# A nanobody at the surface of UPF0235 protein AMS20_00905

The target is UPF0235 protein AMS20_00905, from Gemmatimonadales.

Target sequence: MQFHVQPRASRTEVVGWHGDAIKVRLAAPPVDGTANAALLTFLADTLDVPRTSVHLVSGSTSRRKRIAITGRSVEEAYRALGLA

Starting nanobody, numbered sequentially along the chain: QVQLVESGGGSVQAGGSLRLSCAASGNISSFFPMGWFRQAPGKEREGVAALRVATGRTYYADSVKGRFTVSLDNAKNTVYLQMNSLKPEDTALYYCAARKRAIAGSLLSESAYDYWGQGTQVTVSA

The predicted pose of the binder on its target:
């Protein structure tokens, strides 16, 4: 799944779509390691899956990130994020 | 536009039970959480219970754990709060709340929610 991340927000929340990517505001400093960890933790908690089920595939230093999620279908993930 | 309508409030003696309902209009299946809050006279509104709609995961304030149960009826777009072993301290105006998009943090926090009902009164006599 692809995400467009906006760091330094007051709270972590799904905002909607940015093109074909899911737009997420992220309550994390723009330090990539911290922001990436915050995003992966948010997704694991939201989808109710183990943290090990959520992996950053690409975009460690980019606002556009590709994340692999196991244990949920794409449709289940969209529903859990409030996008479906 | 989302509308939330609470019902099932009333008066009951201590030790009794009540079941609150929150009927939602619109696309409830897209809600991230729905929650129950309460406000006693002269106090701040506090979170009581919450439910993530898509996963069914539930959350409770410590003061109600083991006594209150939140549940969902998808077919009716309705969230319930079953309240057992009621105490006079449970007397309050009870609100239903909802949010459409996923958010981090406590789902027992008012800031997690965008839509609010009008409230239903619960009164527990000693």
């Amino acid at each position: 799944m692809q995400f467009h991340v906006q760091p330094r927000a007051s709270r972590t929340e799904v905002v909607g779509w940015h093109g074909d990517a899911i737009k997420v505001r992220l309550a994390a400093p723009p330090v990539d390691g911290t922001a990436n960890a915050a995003l992966l933790t948010f997704l694991a908690d939201t989808l109710d899956v183990p943290r090990t089920s959520v992996h950053l595939v690409s975009g460690s230093t980019s606002r556009r990130k590709r994340i692999a999620i196991t244990g949920r279908s794409v449709e289940e993930a969209y529903r859990a994020l409030g996008l479906a | 536009q989302v509308q939330l309508v609470e019902s099932g409030g009333g008066s009951v003696q201590a030790g009794g039970s009540l079941r609150l309902s929150c009927a939602a209009s619109g696309n409830i299946s897209s809600f991230f959480p729905m929650g129950w809050f309460r406000q006693a006279p002269g106090k701040e509104r506090e979170g009581v219970a919450a439910l993530r709609v898509a996963t069914g995961r539930t959350y409770y304030a410590d003061s109600v754990k083991g006594r209150f149960t939140v549940s969902l009826d998808n077919a009716k777009n309705t969230v319930y709060l079953q309240m057992n072993s009621l105490k006079p301290e449970d007397t309050a105006l009870y609100y239903c709340a909802a949010r459409k998009r996923a958010i981090a943090g406590s789902l027992l926090s008012e800031s997690a929610y965008d839509y609010w009902g009008q409230g239903t009164q619960v009164t527990v006599s000693a």

All structures and binding effects here are computed, and would need confirming by experiment.

## The CDR2 and CDR3 loops

The first variant combines A54G and G56R in CDR2 with R101L in CDR3, and its complex with the target is likely tighter than the starting one. The binder's Leu101 gives up arginine's hydrogen bond to the backbone of target Gly82, but keeps touching Val14, Gly82 and Leu83 and adds Val15. Leucine plausibly suits this nonpolar patch, though the credit cannot be separated from the other substitutions. Gly54 loses most of alanine's contact with target Arg79 and Ala80, and position 56 stays unengaged. This variant becomes the current lead.

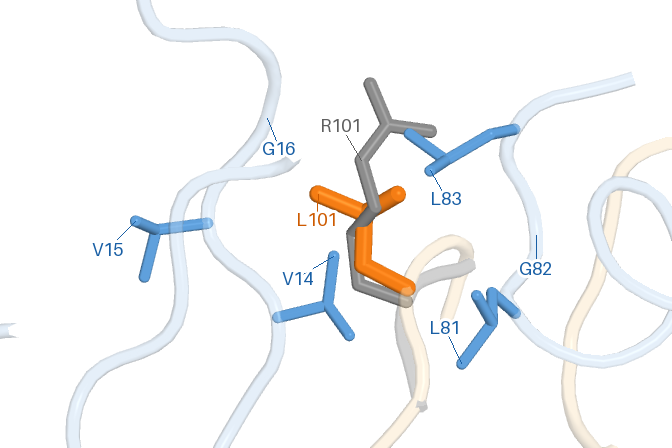
R101L, with the old side chain in gray, the new one in orange and target residues, including Val14, Val15, Gly82 and Leu83, in blue. These views use one predicted model apiece and draw its polar contacts as dashes; only those that persist from model to model count as bonds in the text.

With R52S and R57V in CDR2 and R99K in CDR3, the nanobody is predicted to be a far worse binder than the current lead. The three arginines form salt bridges with the target's Asp45, Asp48 and Glu13, respectively. Serine and valine cannot replace those charges, which may be the problem, but the variant has no reliable modelled pose to inspect.

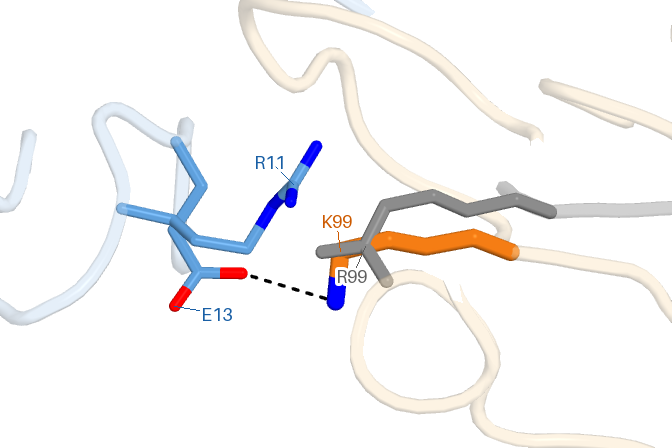
R99K beside target Arg11 and Glu13.

The T55I variant, in CDR2, is expected to bind about as tightly as the current lead. Isoleucine rests against target Asp48 just as threonine does, and the binder's Arg52 picks up contact with target Thr46. With no clear gain, Thr55 stays.

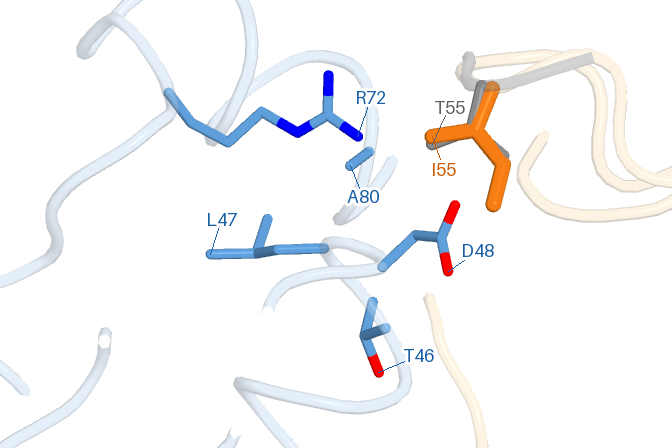
T55I near target Leu47 and Asp48.

## CDR3 and CDR1

Combining R57N with the CDR3 substitutions I103T and A104S likely gives a looser complex than the current lead's. Asn57 loses the salt bridge to target Asp48. Thr103 hydrogen-bonds to target Arg11 and Glu13, where isoleucine lay against them. Ser104 keeps alanine's backbone pairing with target Thr12 and its contact with Thr12 and Phe42, and adds a hydrogen bond to the Thr12 backbone. The binder's Ser111 also gains one to Arg11. These new bonds apparently do not repay the lost charge and packing, perhaps because polar groups must shed water to form them.

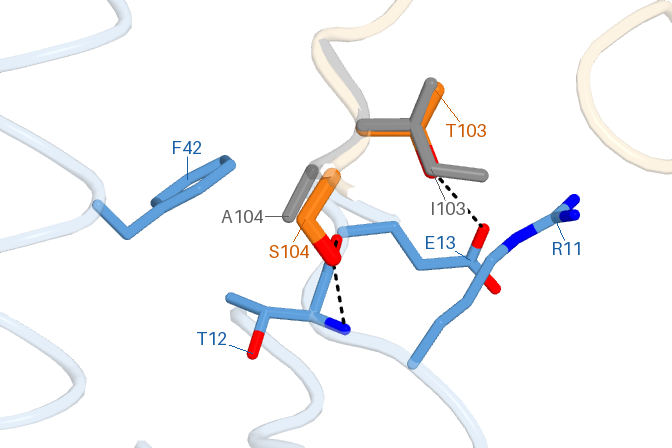
I103T and A104S with target Arg11, Thr12, Glu13 and Phe42.

A variant with S30G in CDR1, I103L and A104G is predicted to be a far worse binder than the current lead, and cannot be placed on the target with confidence. In the lead, Ser30 only grazes target Gly82 and Ala84, while Ile103 and Ala104 sit snugly along target residues 11 to 13. Glycine removes the methyl group that meets target Phe42 and frees the backbone, and leucine branches differently from isoleucine. Either could unsettle CDR3, but neither is tested alone.

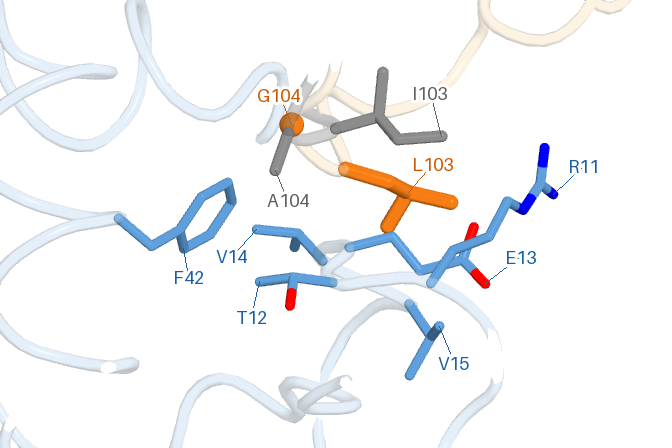
I103L and A104G, laid onto the earlier design's pose, near target Arg11, Thr12, Glu13 and Phe42.

The S29V variant, in CDR1, is expected to bind more tightly than the current lead. Serine just brushes target Ala84 and valine makes no lasting contact at all, so the contacts do not explain the gain. Val29 is carried forward in the new lead.

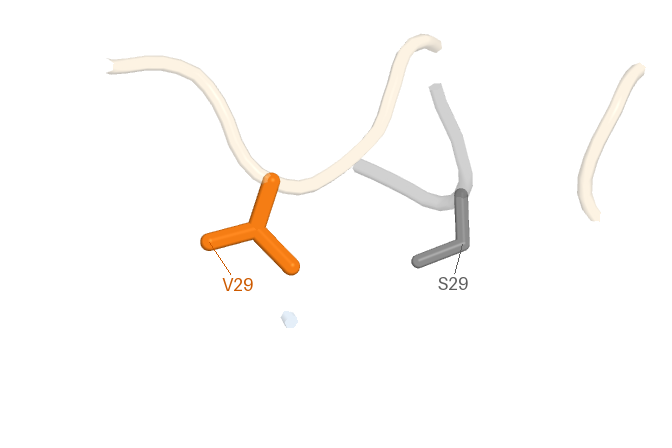
S29V, with the old binder laid onto the new pose and no target residue close enough to draw.

## CDR2 at the acidic patch, and nearby loops

With R52K, the complex is likely tighter than with the current lead. Lysine keeps the hydrogen bond to the backbone of target Asp45, but its salt bridge goes to Asp48, where arginine's went to Asp45. Its neighbours in CDR2 also engage more closely: Thr55 now touches target Leu47 and hydrogen-bonds to Asp48, and Arg57 leans against Asp48. The slimmer side chain seems to let the loop gather around this aspartate. Lys52 joins the lead.

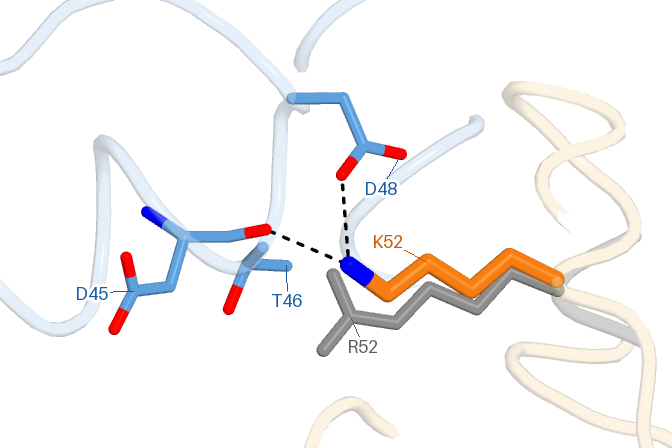
R52K with target Asp45, Thr46 and Asp48.

The F31L variant, in CDR1, is predicted to be as good a binder as the current lead. Neither side chain stays in touch with the target, so there is little at the interface for the swap to change. Phe31 is retained.

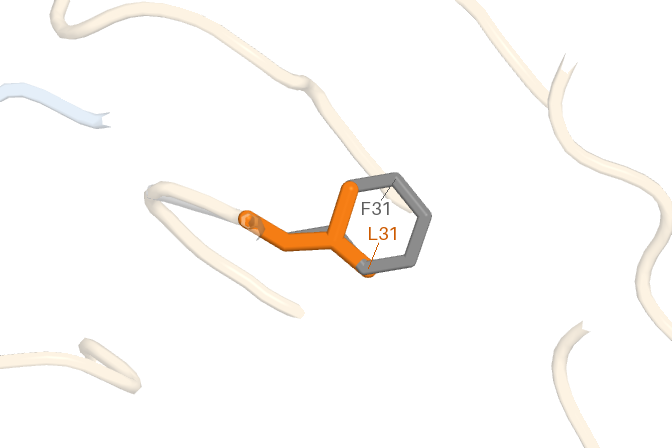
F31L, with no target residue close enough to draw.

A variant carrying V29S, R57K and the CDR3 substitution S111D should, by the computation, bind about as tightly as the current lead. Lys57 preserves both the packing and the salt bridge with target Asp48. Asp111 keeps the hydrogen bond to target Arg11, which comes from the binder's backbone and so needs no particular side chain. The restored Ser29 skims target Arg79. Undoing S29V shows no net cost in this company, a reason not to read much chemistry into Val29. The lead is unchanged.

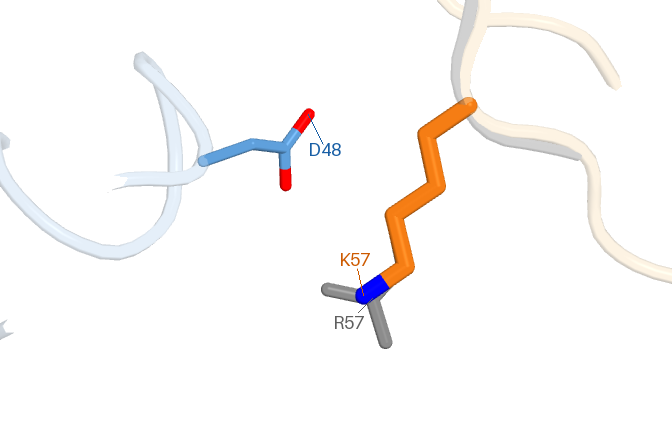
R57K beside target Asp48.

With R57K alone, the complex is likely no different in strength from the current lead's. Lysine still lies against target Asp48, although this time the model shows no salt bridge. A positive charge nearby may be enough, without one exact geometry. Arg57 stays.

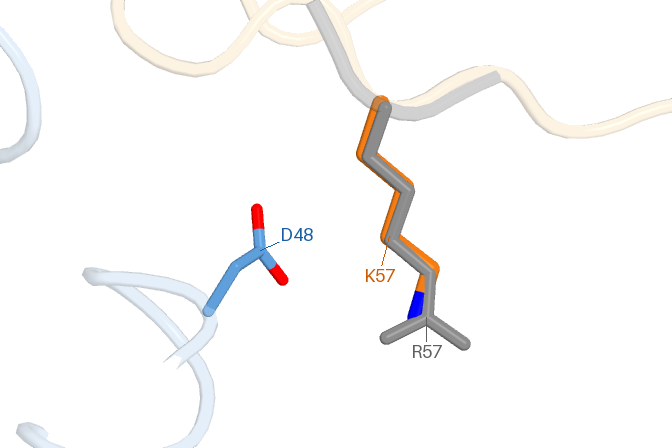
R57K on its own, with target Asp48.

The K52H variant is predicted to be a far worse binder than the current lead. Histidine hydrogen-bonds to the backbone of target Thr46 instead of Asp45 and touches Ala80, but has no salt bridge to Asp48. The binder's Thr55 loses its Leu47 contact and its hydrogen bond to Asp48, and Lys100 in CDR3 loses its bond to the backbone of target Gly82. Shorter and mostly uncharged, histidine probably cannot hold this arrangement together.

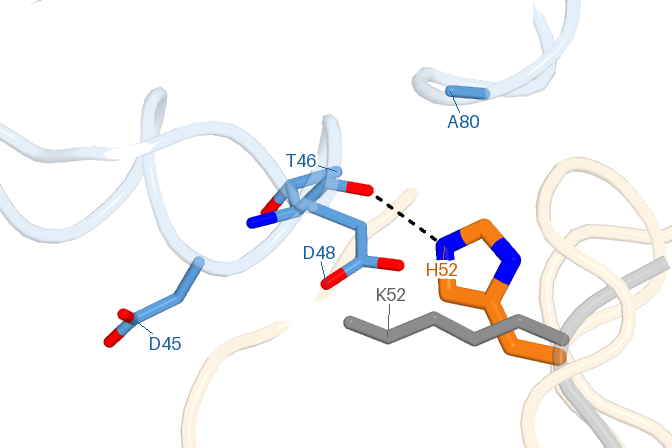
K52H with target Asp45, Thr46, Asp48 and Ala80.

T55I, now made alongside Lys52, is expected to bind less tightly than the current lead. Isoleucine touches target Arg72 in place of Leu47 and Asp48, and has no hydroxyl to bond with the aspartate. The salt bridge from Lys52 to Asp48 disappears too. The same substitution was neutral earlier, probably because threonine did not yet have these extra contacts to lose.

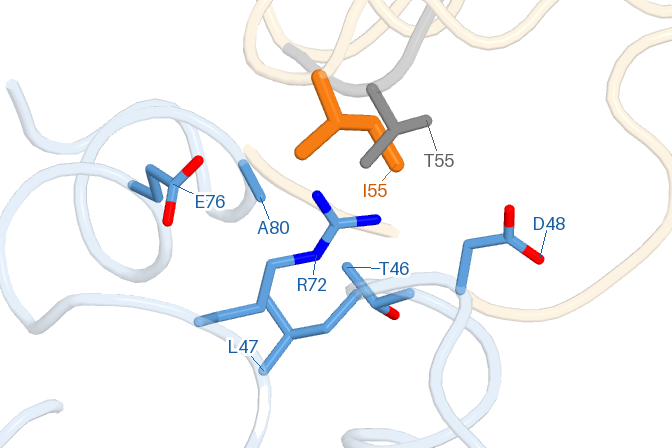
T55I with target Leu47, Asp48 and Arg72.

## Around the target's Gly82 and Asp48

Together, S30D, K100P and L101V likely make the complex far looser than the current lead's, and no dependable pose emerges. Proline would restrict the CDR3 backbone where Lys100 bonds to target Gly82. Valine has less reach than Leu101 across the target's nonpolar patch, and Asp30 brings a charge to the edge of the interface. Any of these could contribute.

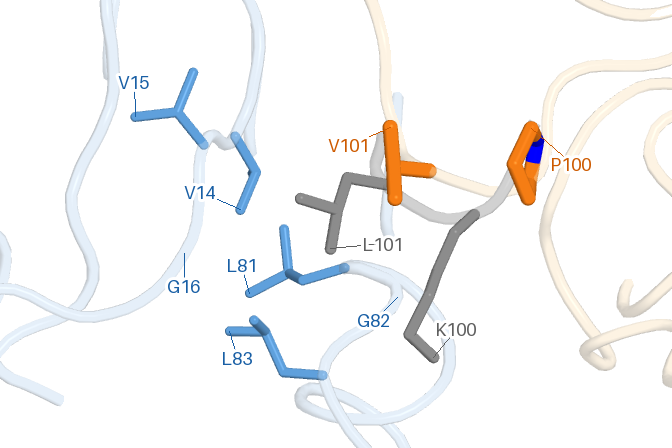
K100P and L101V near target Val14, Val15, Gly82 and Leu83.

The T55Y variant is predicted to be a worse binder than the current lead. Tyrosine keeps contact with target Leu47 and Asp48, extends to Arg72 and Ala80, and hydrogen-bonds to Arg72 and the Leu47 backbone. Yet threonine's hydrogen bond to Asp48 is gone, as is the salt bridge from the binder's Lys52. The broader footprint seems to be worth less than the bonds around Asp48.

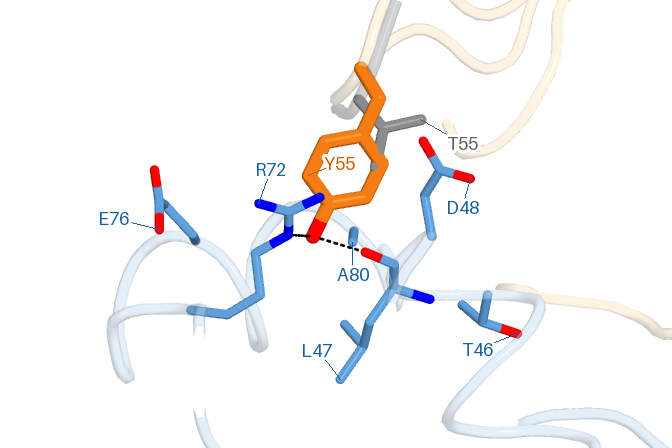
T55Y with target Leu47, Asp48, Arg72 and Ala80.

The T55S variant is expected to bind less tightly than the current lead. Serine still touches and hydrogen-bonds to target Asp48, but without threonine's methyl group it misses Leu47, and the binder's Arg57 no longer nestles against Asp48. Taken with isoleucine and tyrosine, this suggests that the site now favors a small side chain with both a hydroxyl and a methyl group.

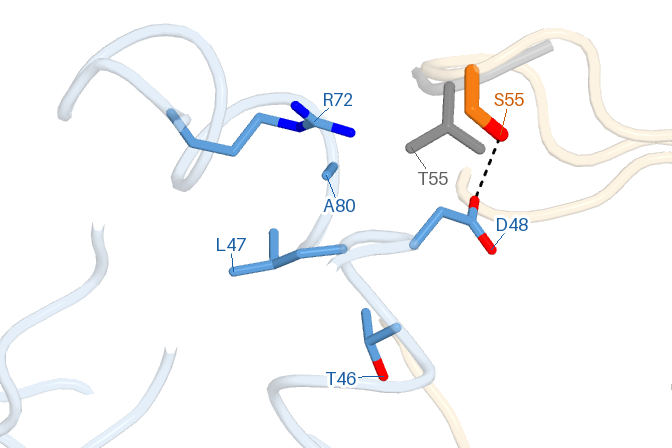
T55S with target Leu47 and Asp48.

With L101P, the complex is likely far looser than with the current lead. Proline touches only target Gly82, leaving Val14, Val15 and Leu83 behind. The effect spreads across the binder: Phe32 loses target Thr46 and Thr55 loses Leu47, while new hydrogen bonds form from Lys52 to the Thr46 backbone and from Tyr59 to Asp48. Lost nonpolar contact and a constrained backbone may together shift how the nanobody sits.

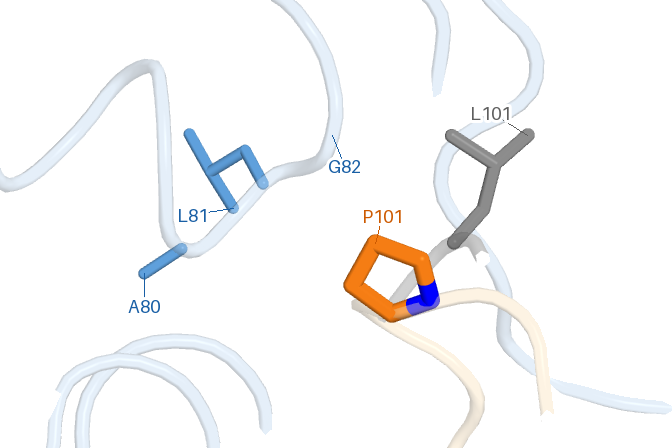
L101P, with the old binder laid onto the new pose, near target Ala80, Leu81 and Gly82.

## CDR3 and the target's Arg11

The variant combining R57K with S106N and A112K in CDR3 is predicted to be as good a binder as the current lead. Lys57 maintains the packing and salt bridge with target Asp48, while positions 106 and 112 make no sustained contact before or after. None of the three is kept.

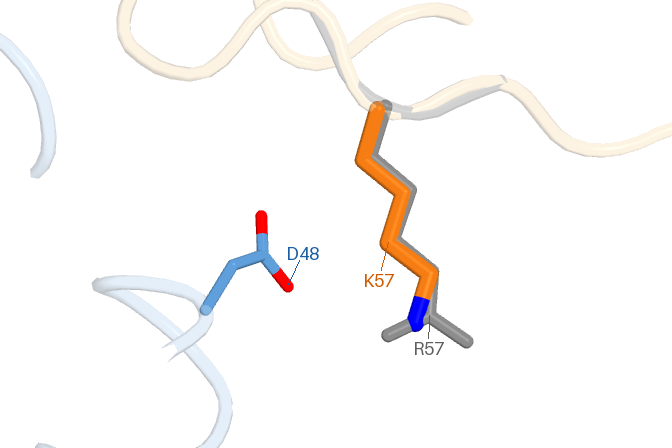
R57K next to target Asp48.

The S111T variant is expected to bind about as tightly as the current lead. The backbone hydrogen bond to target Arg11 persists, as it does with aspartate, so the side chain here seems to matter little. Ser111 remains.

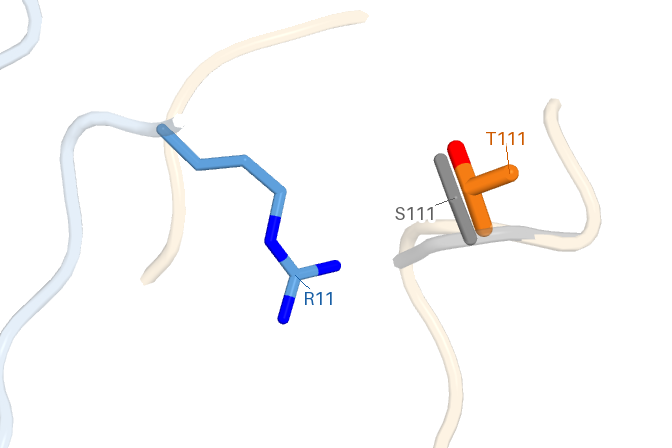
S111T beside target Arg11.

With R99E, the complex is likely far looser than with the current lead, and the model settles on no convincing pose. The binder's Arg99 forms a salt bridge with target Glu13 while sitting close to the like charge of Arg11. Glutamate might seem a good partner for Arg11, but it would also face Glu13 with a negative charge. The result suggests that pairing with Glu13 matters more.

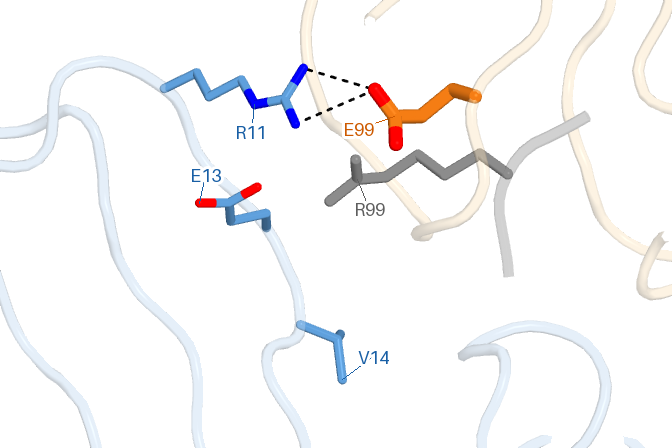
R99E near target Arg11, Glu13 and Val14.

## What the target favors

The best design overall carries S29V, R52K, A54G, G56R and R101L. It is predicted to bind far better than the starting nanobody, with a confidently modelled interface.

Final sequence: QVQLVESGGGSVQAGGSLRLSCAASGNIVSFFPMGWFRQAPGKEREGVAALKVGTRRTYYADSVKGRFTVSLDNAKNTVYLQMNSLKPEDTALYYCAARKLAIAGSLLSESAYDYWGQGTQVTVSA

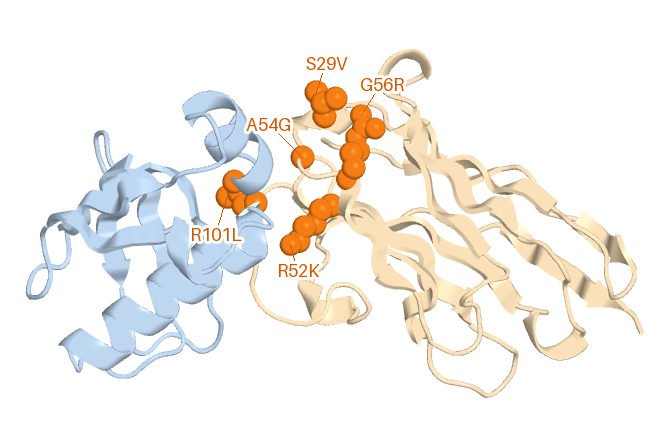
The whole final complex, with the target in pale blue, the binder in pale orange and side chains that differ from the start as orange spheres.

The predictions favor a binder that surrounds the target's Asp48 from CDR2. That means lysine at 52, compact threonine at 55 to meet both Leu47 and Asp48, and arginine or lysine at 57. In CDR1, Phe32 rests on target Thr46.

In CDR3, they favor arginine at 99 for target Glu13, and leucine at 101 across Val14, Val15, Gly82 and Leu83. Lys100 bonds to the Gly82 backbone. Ala102 pairs with the backbone of target Val14 and Leu81, Ile103 covers Arg11 and Glu13, and Ala104 pairs with Thr12 while touching Phe42. This stretch looks best left intact, although positions 100, 103 and 104 are changed only in combinations and 102 not at all. Binder positions 31, 106, 111 and 112 appear more forgiving.

The predictions argue against histidine at 52, glutamate at 99, proline at 101 and, once Lys52 is present, a larger or smaller residue at 55. They also suggest caution about adding contacts at the expense of the bonds to Asp48.